# Substitutions in a nanobody modelled against FabL

The starting design was a nanobody (VHH) whose third binding loop, CDR3, reached in among the loops of its target, the enoyl-[acyl-carrier-protein] reductase FabL.

Target sequence: MTTHTLEGKNVLIAGGGKNLGGLVARQVAEAGANVAIHYNSESSRPDAEETLAAVEAAGVKGVLLTGDLTQPANVEKLFADAASALGPIDIAFNTVGKVLRKPIVETTEEEFDEMFAVNAKAAYFFIKEAGKNLADNGKIVTMATSLLAAFTDGYSTYAGGKAPVEHFTRAAAKEYAERGISVVTLAPGPMDTPFLYGQETPERVEFLKSQAMGDQLTKIEDIAPIVRFLTTDGWWITGQTIFPNGGFSTR

Starting nanobody: QVQLQESGGGLVQAGGSLRLSCAASAAIFRTYVMGWYRQAPGKERAAAAAAGQGGNTYAADSVKGRFTISRDNAKNTVYLQMNSLKPEDTAVYYCAAESFDFSDYSYWGQGTQVTVSS

Predicted starting complex, target first:
Amino acid sequence: MTTHTLEGKNVLIAGGGKNLGGLVARQVAEAGANVAIHYNSESSRPDAEETLAAVEAAGVKGVLLTGDLTQPANVEKLFADAASALGPIDIAFNTVGKVLRKPIVETTEEEFDEMFAVNAKAAYFFIKEAGKNLADNGKIVTMATSLLAAFTDGYSTYAGGKAPVEHFTRAAAKEYAERGISVVTLAPGPMDTPFLYGQETPERVEFLKSQAMGDQLTKIEDIAPIVRFLTTDGWWITGQTIFPNGGFSTR
Amino acid sequence: QVQLQESGGGLVQAGGSLRLSCAASAAIFRTYVMGWYRQAPGKERAAAAAAGQGGNTYAADSVKGRFTISRDNAKNTVYLQMNSLKPEDTAVYYCAAESFDFSDYSYWGQGTQVTVSS
């Protein structure tokens, strides 16, 4: 009988210092998992320390790790360091991403390269190192965007940079299947974050809300339980991209 | 490395004004929503204002009408003009560059103290 539970498991979260990754870190810790929390830059360390404190308060082990994951050597180091601190990693969750809204004709090569490095390249090498290092019957969860199934102007490098992640997931699910490693991507809709309101006009925000159930944007509290489900009872969902967006778009 | 540098904090009497500045690297400034968080004593850090790449701006309800955020693209600098200051505006103000989705891919300044005396 195969049972997928979090008690005693070791979870690595890239971008685990706050927001969605931080909430998932807390929730899996409450379910008995040890957590390696990655944060991107030293300026984000205070938020990561708060998340670590909450993980440890749940009675499990936690560790902080850092590094720029656009560099494949840093991704390799991340998995090595997590395993050194916690033991074999069972679950890897990557939340690292970056959003840019800009017309195609105004987008520079440097902006394009940065968007693809953060959204596509970092995700690819995260999946690679997870495949090399995860325990059998483990889980890989990655993030894309509902813009894979919807359109909003100006997001060509964001949607384009996230699009490969769907296909990386499909390939990895097949390649890692004989080890029982499940691989899934989540693609949420527009998120209710403070800086969204600086990017979008109030009228545009009301429009985005109107496209989903209850006239709401997606909250991290809507997504984190889905990540937890996918790492447990949802283990059979592999090679798929799931769009938890309140009906913002269909696919 | 230091990628966001705040300035302009200090002590001011109630009803007064201050202007905060945050200089960013060109790479960060052109590709992020820039803004300000603040953390009052004993409170959680909260967004105060944000300015998107396309010129749209946001101010939290508690400061709307008193705080104005602006961007100077030529200098890669974002400003927070703070008028009609109140003692409850006393906080450490952090410049931030954030993605506006689920990620924590962000950069933060070290913070600048604003103290409003009654």
């Amino acid at each position: 009988m195969t049972t997928h539970t979090l008690e005693g498991k070791n979870v690595l979260i890239a971008g685990g210092g706050k927001n969605l990754g931080g909430l998932v870190a807390r929730q899996v810790a409450e379910a008995g998992a040890n957590v390696a929390i990655h944060y991107n830059s030293e300026s984000s360390r205070p938020d990561a320390e708060e998340t670590l404190a909450a993980v440890e308060a749940a009675g499990v082990k936690g560790v902080l790790l850092t590094g720029d994951l656009t560099q494949p050597a840093n991704v390799e180091k991340l998995f090595a360091d997590a395993a050194s601190a916690l033991g074999p990693i069972d679950i890897a969750f990557n939340t690292v991403g970056k959003v840019l809204r800009k017309p195609i004709v105004e987008t520079t090569e440097e902006e394009f390269d940065e968007m693809f490095a953060v959204n596509a390249k970092a995700a690819y090498f995260f999946i690679k190192e997870a495949g090399k290092n995860l325990a059998d019957n483990g889980k890989i969860v990655t993030m894309a965007t509902s813009l894979l199934a919807a359109f909003t102007d100006g997001y060509s490098t964001y949607a384009g940079g996230k699009a490969p992640v769907e296909h990386f997931t499909r390939a990895a699910a097949k390649e890692y299947a004989e080890r029982g490693i499940s691989v899934v991507t989540l693609a949420p809709g527009p998120m209710d974050t403070p800086f969204l309101y600086g990017q979008e006009t109030p009228e545009r925000v009301e429009f985005l809300k109107s496209q989903a159930m209850g006239d709401q944007l997606t909250k991290i509290e809507d997504i984190a339980p889905i990540v937890r489900f996918l790492t447990t009872d949802g283990w059979w969902i592999t090679g798929q991209t799931i769009f938890p967006n309140g009906g913002f778009s269909t696919r | 490395q230091v990628q966001l540098q705040e300035s302009g904090g200090g002590l001011v009497q109630a009803g007064g004004s201050l202007r905060l500045s945050c200089a960013a690297s060109a790479a960060i400034f052109r590709t992020y929503v820039m803004g300000w968080y603040r953390q009052a004593p004993g409170k959680e850090r909260a967004a105060a204002a944000a300015a998107g790449q396309g010129g749209n701006t946001y101010a939290a309800d508690s400061v709307k009408g008193r705080f104005t955020i602006s961007r100077d693209n030529a200098k890669n600098t974002v400003y927070l003009q703070m008028n009609s200051l109140k003692p409850e505006d006393t906080a450490v103000y952090y410049c931030a560059a954030e993605s506006f989705d689920f990620s924590d891919y962000s950069y933060w300044g070290q913070g600048t103290q604003v103290t409003v005396s009654s």

Residues are numbered sequentially along each chain, not by an antibody scheme. All structures and effects on binding came from computation, not from experiment.

In CDR3, Phe102 lay against target Leu20, Met143, Pro188 and Met191, while Glu98 paired with target Lys18. CDR1 met target Lys98 and Glu111, and CDR2 followed the target from Tyr197 to Thr201. Binder Val33, Tyr37, Ala50, Ala96, Glu98 and Phe100 gathered around target Phe195. Each design was made from the current lead, initially this nanobody.

## Design 1: threonine 31 to asparagine

Binder Thr31, in CDR1, rested against target Lys98 and hydrogen-bonded to it. With asparagine there, predicted binding was greatly reduced, and the lead was unchanged. The nanobody could not be placed reliably, so no contacts explained the loss. Threonine's compact, branched shape may have mattered.

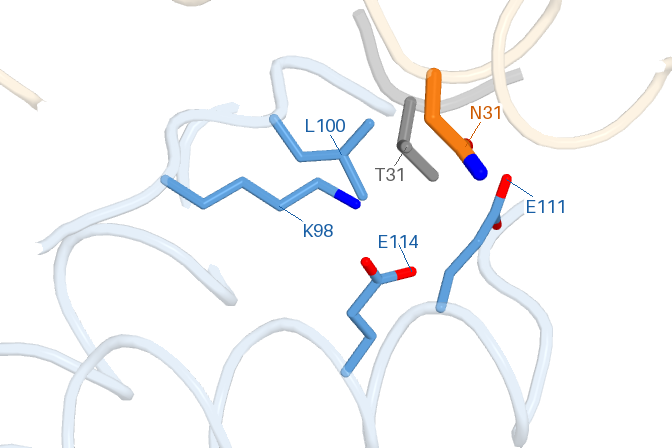
Threonine 31 to asparagine, with the old side chain gray, the new one orange, and target residues, including Lys98 and Glu111, blue. Each close-up shows one of several predicted models, with close polar atoms joined by dashes; only those that persist from model to model count as bonds in the text.

## Design 2: aspartate 101 to serine

In CDR3, Asp101 touched target Val99 and hydrogen-bonded to target Tyr158. Serine was predicted to be harmful and was dropped. It only grazed both residues, probably because it was too short. Binder Asn56 also lost some of its bonds to the target backbone while gaining another.

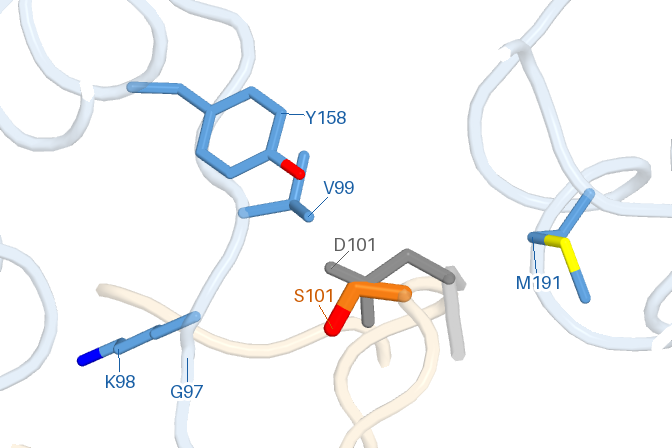
Aspartate 101 to serine, beside target Val99 and Tyr158.

## Design 3: tyrosine 58 to tryptophan

Tyr58 of CDR2 lay against target Tyr197. The modelled interface improved with tryptophan, and this design became the current lead. Trp58 kept the same partner, so its larger ring system probably covered that aromatic patch more fully.

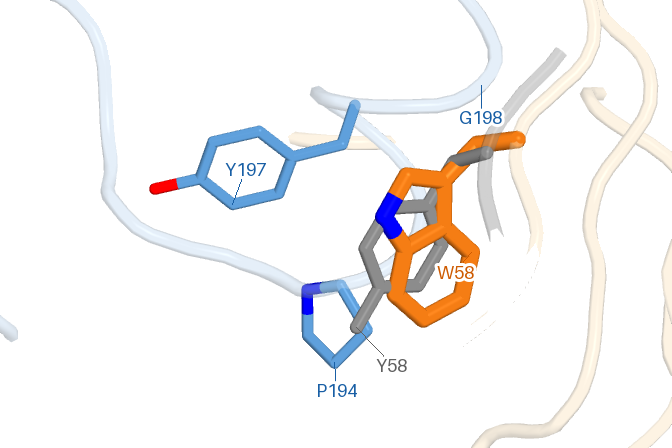
Tyrosine 58 to tryptophan, with target Pro194, Tyr197 and Gly198.

## Design 4: threonine 31 to leucine and glycine 52 to glutamine

In the current lead, Thr31 hydrogen-bonded to target Lys98 and touched target Glu111, while Gly52 of CDR2 shared a backbone hydrogen bond with target Gly198. The predicted effect of the pair was strongly negative, and neither was kept. No dependable binding arrangement emerged. Leucine lacks threonine's hydroxyl, and glutamine may have crowded a close backbone approach, but their effects could not be separated.

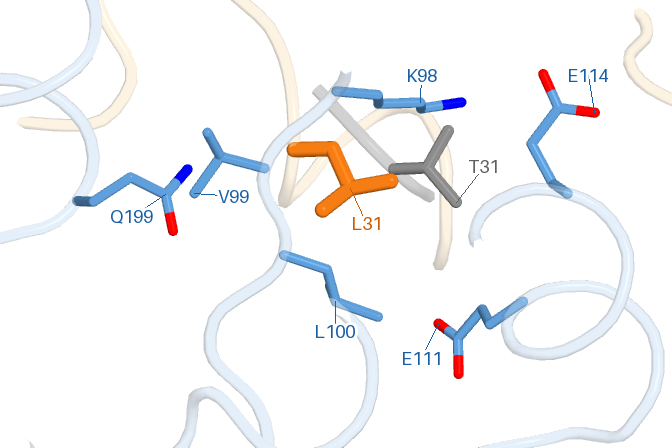
Threonine 31 to leucine, near target Lys98, Leu100 and Glu111.

## Design 5: alanine 27 to arginine and asparagine 56 to threonine

Ala27 of CDR1 scarcely reached target Glu114. Asn56 of CDR2 hydrogen-bonded to the target backbone at Tyr197, Gly198 and Glu200. Together the substitutions reduced predicted binding and were set aside. Arg27 formed a salt bridge with Glu114 but came close to the like charge of target Lys98. Thr56 stayed in contact without asparagine's hydrogen bonds. Either cost might have outweighed the new bridge.

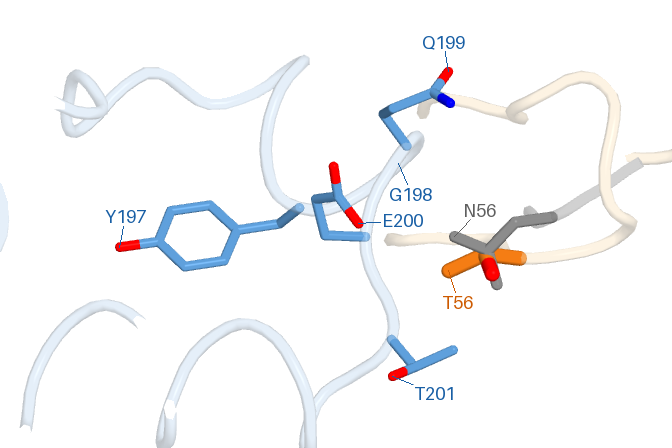
Asparagine 56 to threonine, alongside target Tyr197 through Thr201.

## Design 6: aspartate 101 to arginine

Binder Asp101, which met target Val99 and Tyr158, was exchanged for a long, positive side chain. This was predicted to be very harmful, so aspartate stayed. The model gave no trustworthy placement; arginine's bulk or reversed charge plausibly did not suit the space.

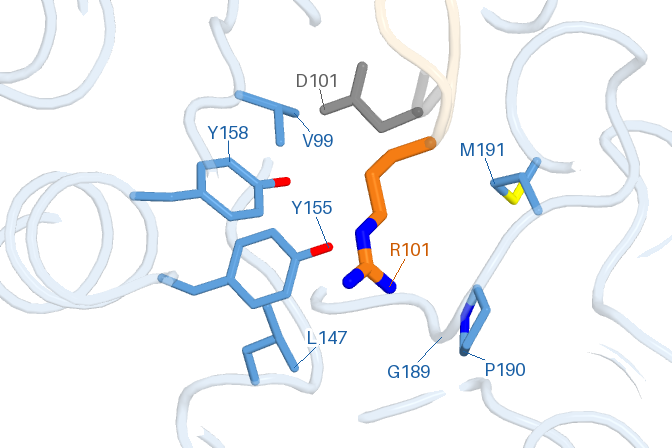
Aspartate 101 to arginine, among target Val99, Tyr155, Tyr158 and Met191.

## Design 7: aspartate 104 to leucine

Asp104 of CDR3 sat against target Gly15 and Lys18 and hydrogen-bonded to the backbone of target Gly17. Predicted binding fell sharply with leucine, which was discarded. The resulting complex was too uncertain to read. This glycine-rich target loop probably favored a small hydrogen-bond acceptor over a hydrocarbon side chain.

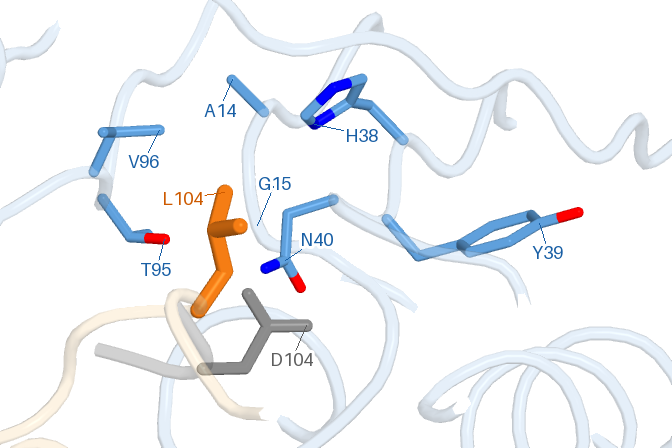
Aspartate 104 to leucine, near target Gly15, His38 and Asn40.

## Design 8: serine 103 to isoleucine

Ser103 of CDR3 touched target Gly97 and bonded to its backbone, while its own backbone bonded to target Asn19. Isoleucine had a strongly negative predicted effect and was not retained. No convincing fit was found, perhaps because a bulky branch had replaced a small hydroxyl-bearing side chain in a tight spot.

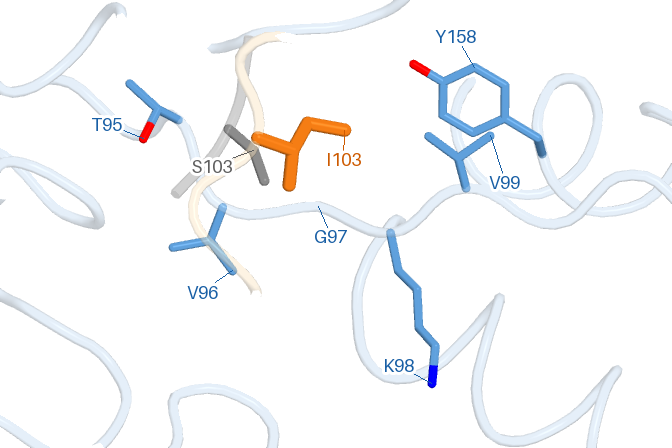
Serine 103 to isoleucine, with target Val96, Gly97 and Tyr158.

## Design 9: glutamate 98 to valine

Binder Glu98, in CDR3, formed a salt bridge with target Lys18 and leaned on target Phe195. The modelled interface deteriorated greatly with valine, and the current lead stood. Val98 made no salt bridge and only brushed Phe195, which also lost contact with binder Tyr37 and Ala50. The acid may have both paired with the lysine and steadied the surrounding packing.

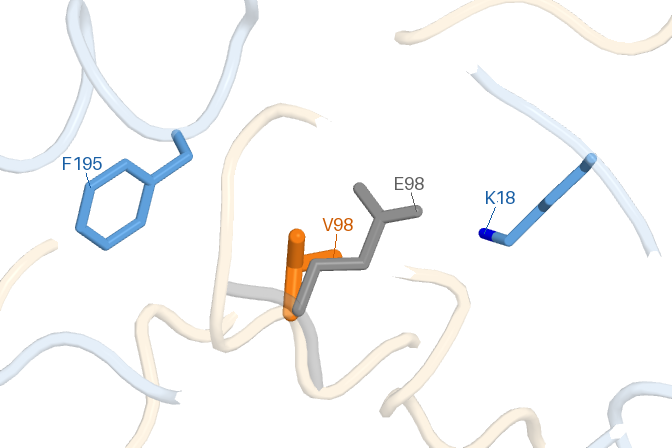
Glutamate 98 to valine, with target Lys18 and Phe195.

## Design 10: asparagine 56 to threonine

This time binder Asn56, with its bonds to the backbone of target Tyr197, Gly198 and Glu200, was replaced alone. Predicted binding was reduced, and asparagine remained. Thr56 lay against target Gly198, Gln199 and Glu200 without those bonds, suggesting that contact alone could not replace the amide. The substitution was thus unfavorable even without Arg27.

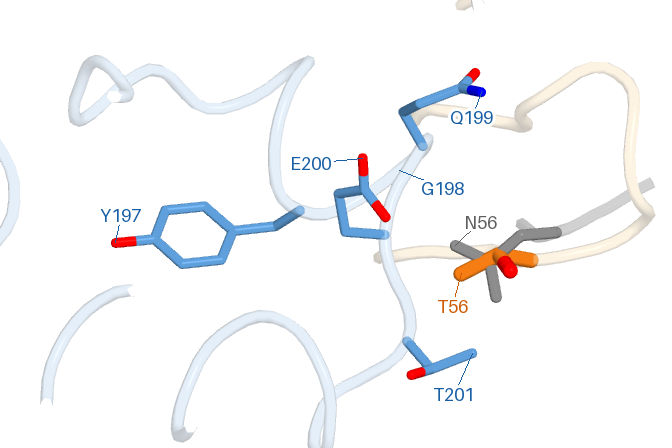
Asparagine 56 to threonine, near target Gly198, Gln199 and Glu200.

## Design 11: phenylalanine 102 to tyrosine

In the current lead, Phe102 nestled against target Leu20, Met143 and Pro188, with a backbone hydrogen bond to Leu20. Tyrosine was predicted to be helpful and was carried forward with Trp58. Tyr102 preserved those contacts, touched target Met191, and added hydrogen bonds to target Lys162 and the backbone of target Ala144. Its own backbone also bonded to target Asn19. The hydroxyl probably satisfied polar groups in an otherwise greasy pocket.

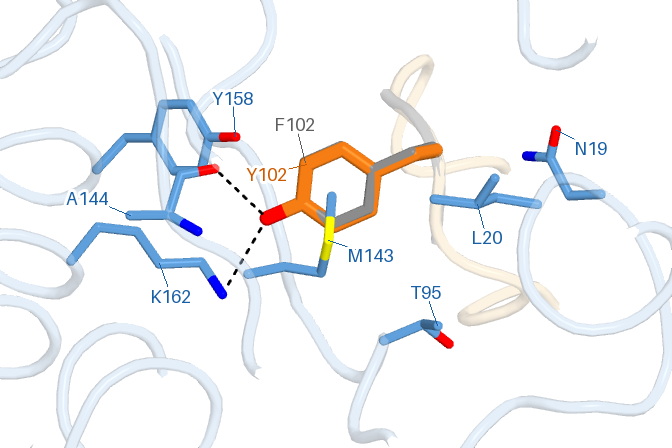
Phenylalanine 102 to tyrosine, among target Leu20, Met143, Ala144 and Lys162.

## Design 12: arginine 30 to glutamate

Arg30 of CDR1 lay against target Glu111 in a salt bridge. Reversing the charge greatly reduced predicted binding, so arginine was kept. Glu30 found no lasting partner, and neighboring Thr31 lost its hydrogen bond to target Lys98. Repulsion from the acidic target surface was a likely cause.

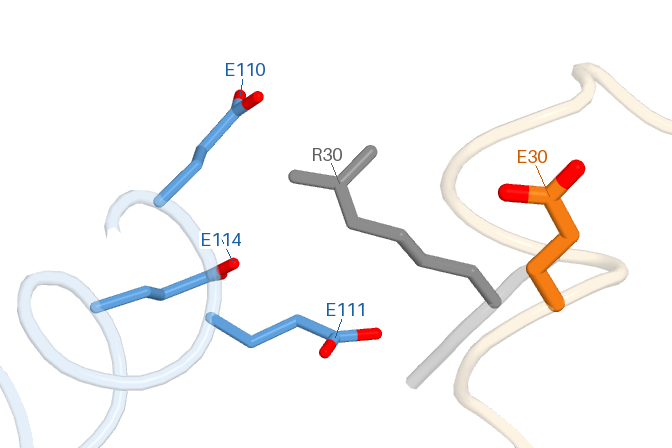
Arginine 30 to glutamate, near target Glu110, Glu111 and Glu114.

## Design 13: asparagine 56 to tyrosine and aspartate 101 to glycine

Binder Asn56 held its bonds to the target backbone, while binder Asp101 touched target Val99 and bonded through its backbone to target Asn19. With both replaced, the modelled interface deteriorated markedly, and the pair was dropped. Tyr56 touched only target Thr201, and Gly101 retained only the backbone bond. Both losses may have contributed, consistent with earlier substitutions at these positions.

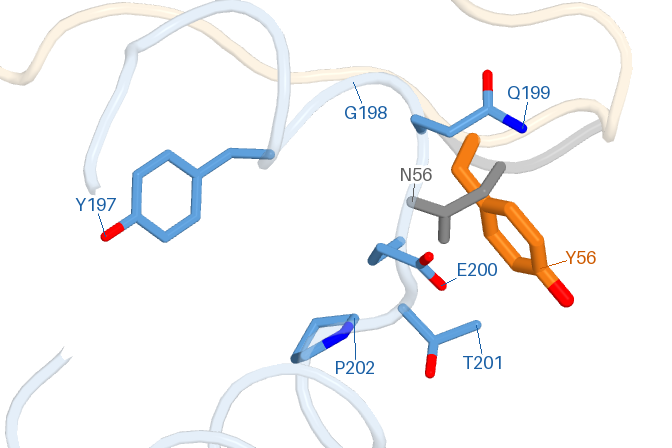
Asparagine 56 to tyrosine, alongside target Tyr197 through Pro202.

## Design 14: glycine 54 to aspartate and phenylalanine 100 to isoleucine

Gly54 of CDR2 had no consistent target contact, whereas Phe100 of CDR3 touched target Val99, Tyr155, Phe195, Leu196 and Gln199. The predicted effect was positive, and both substitutions entered the current lead. Asp54 lay just within reach of target Arg101 and Gln199, and Ile100 kept the old partners except Tyr155. Charge attraction or an easier hydrophobic fit might have helped, but the contacts showed no clear cause, and neither substitution was tried alone.

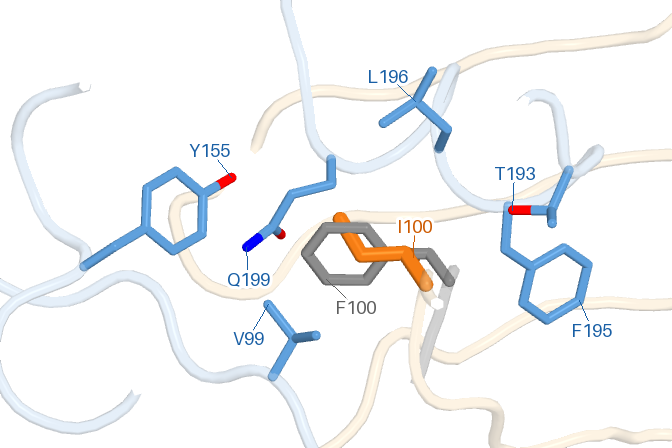
Phenylalanine 100 to isoleucine, among target Val99, Tyr155, Phe195 and Leu196.

## Design 15: threonine 57 to isoleucine and tryptophan 58 to leucine

In CDR2, Thr57 skimmed target Tyr197 and Gly198, and Trp58 rested on Tyr197. The combination was predicted to be very harmful and went no further. Ile57 remained peripheral and Leu58 still met Tyr197, while binder Asp101 and Tyr102 lost backbone bonds to target Asn19. A need for a broad ring at position 58 would fit the earlier tryptophan result, although Ile57 could have shared the blame.

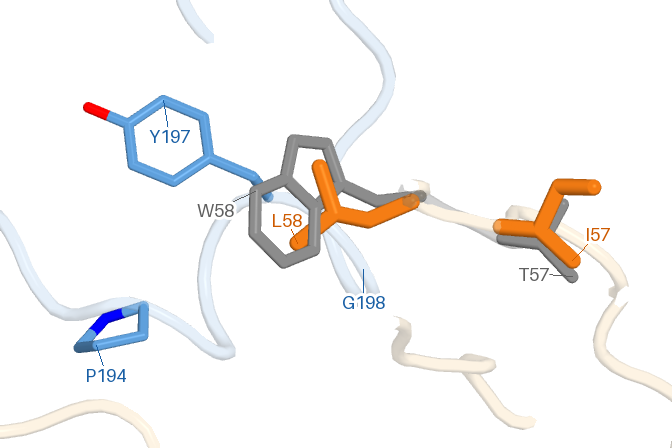
Tryptophan 58 to leucine and threonine 57 to isoleucine, with target Pro194, Tyr197 and Gly198.

## Design 16: glycine 35 to tyrosine

Gly35 of CDR1 made only glancing contact with target Phe195. Tyrosine lowered predicted binding substantially, leaving the current lead in place. Tyr35 touched target Pro194 and Gly198 and hydrogen-bonded to their backbones, but binder Tyr37 and Ala50 lost Phe195. The large ring seemed to gain its contacts by disturbing more valuable ones.

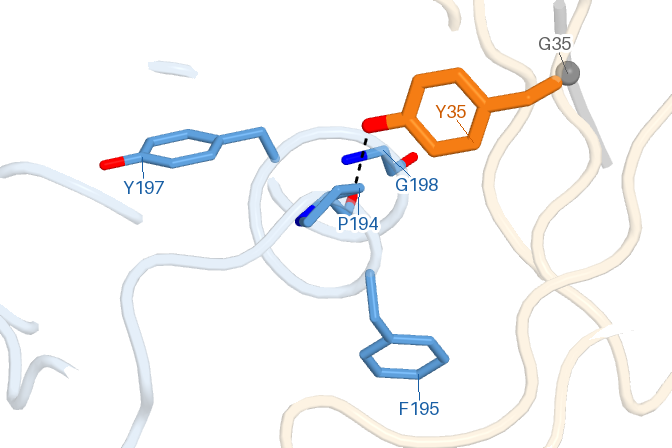
Glycine 35 to tyrosine, beside target Pro194, Phe195 and Gly198.

## Design 17: glutamate 98 to aspartate

Binder Glu98, still paired with target Lys18 and touching target Phe195, was shortened by one carbon. Predicted binding improved, and the substitution was kept. Asp98 preserved both interactions. Elsewhere, binder Thr31 gained contact with target Leu100 and Glu111, and binder Val33 with target Gly198, though some other contacts were lost. Given the valine result, the charge appeared important, and the shorter acid may have let the nanobody settle more favorably.

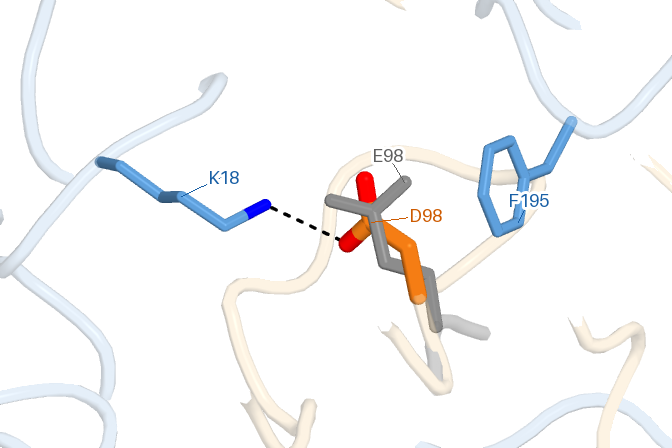
Glutamate 98 to aspartate, with target Lys18 and Phe195.

## The final design

Best design overall: QVQLQESGGGLVQAGGSLRLSCAASAAIFRTYVMGWYRQAPGKERAAAAAAGQDGNTWAADSVKGRFTISRDNAKNTVYLQMNSLKPEDTAVYYCAADSIDYSDYSYWGQGTQVTVSS

It carried glycine 54 to aspartate, tyrosine 58 to tryptophan, glutamate 98 to aspartate, phenylalanine 100 to isoleucine and phenylalanine 102 to tyrosine. Predicted binding was greatly improved over the start, and the interface was modelled with confidence. In this complex, binder Asp54 formed a salt bridge with target Arg101.

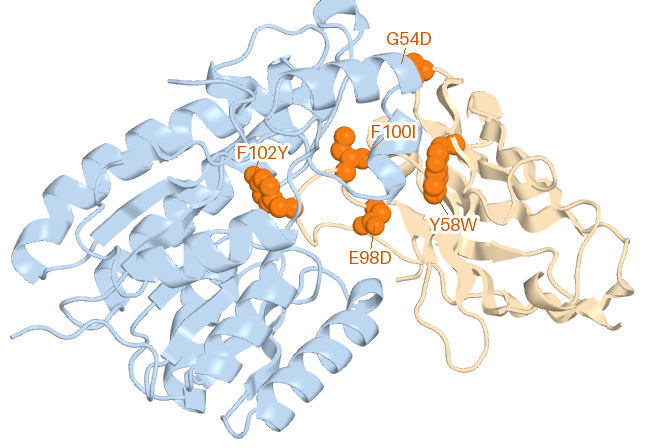
The final complex, with the target pale blue, the binder pale orange, and side chains that differ from the start as orange spheres.

## What FabL wants from a binder

The predictions favored a CDR3 that combined hydrophobic packing with well-placed polar groups. Tyrosine at binder position 102 supplied both a ring and a hydroxyl, and a short acid at 98 paired with target Lys18. Small polar residues, Asp101, Ser103 and Asp104, were preferred over every replacement tried.

Outside CDR3, the predictions favored a positive charge at binder position 30 facing target Glu111, threonine at 31, an amide at 56 for the target backbone, and a broad aromatic ring at 58 against target Tyr197. Aspartate at 54 and isoleucine at 100 were supported only as a pair.

The modelled results argued against breaking the salt bridges at binder positions 30 and 98, trading hydrogen bonds for bulk, or crowding the packing around target Phe195. They mostly favored conservative substitutions that kept an existing interaction and refined its reach or surface.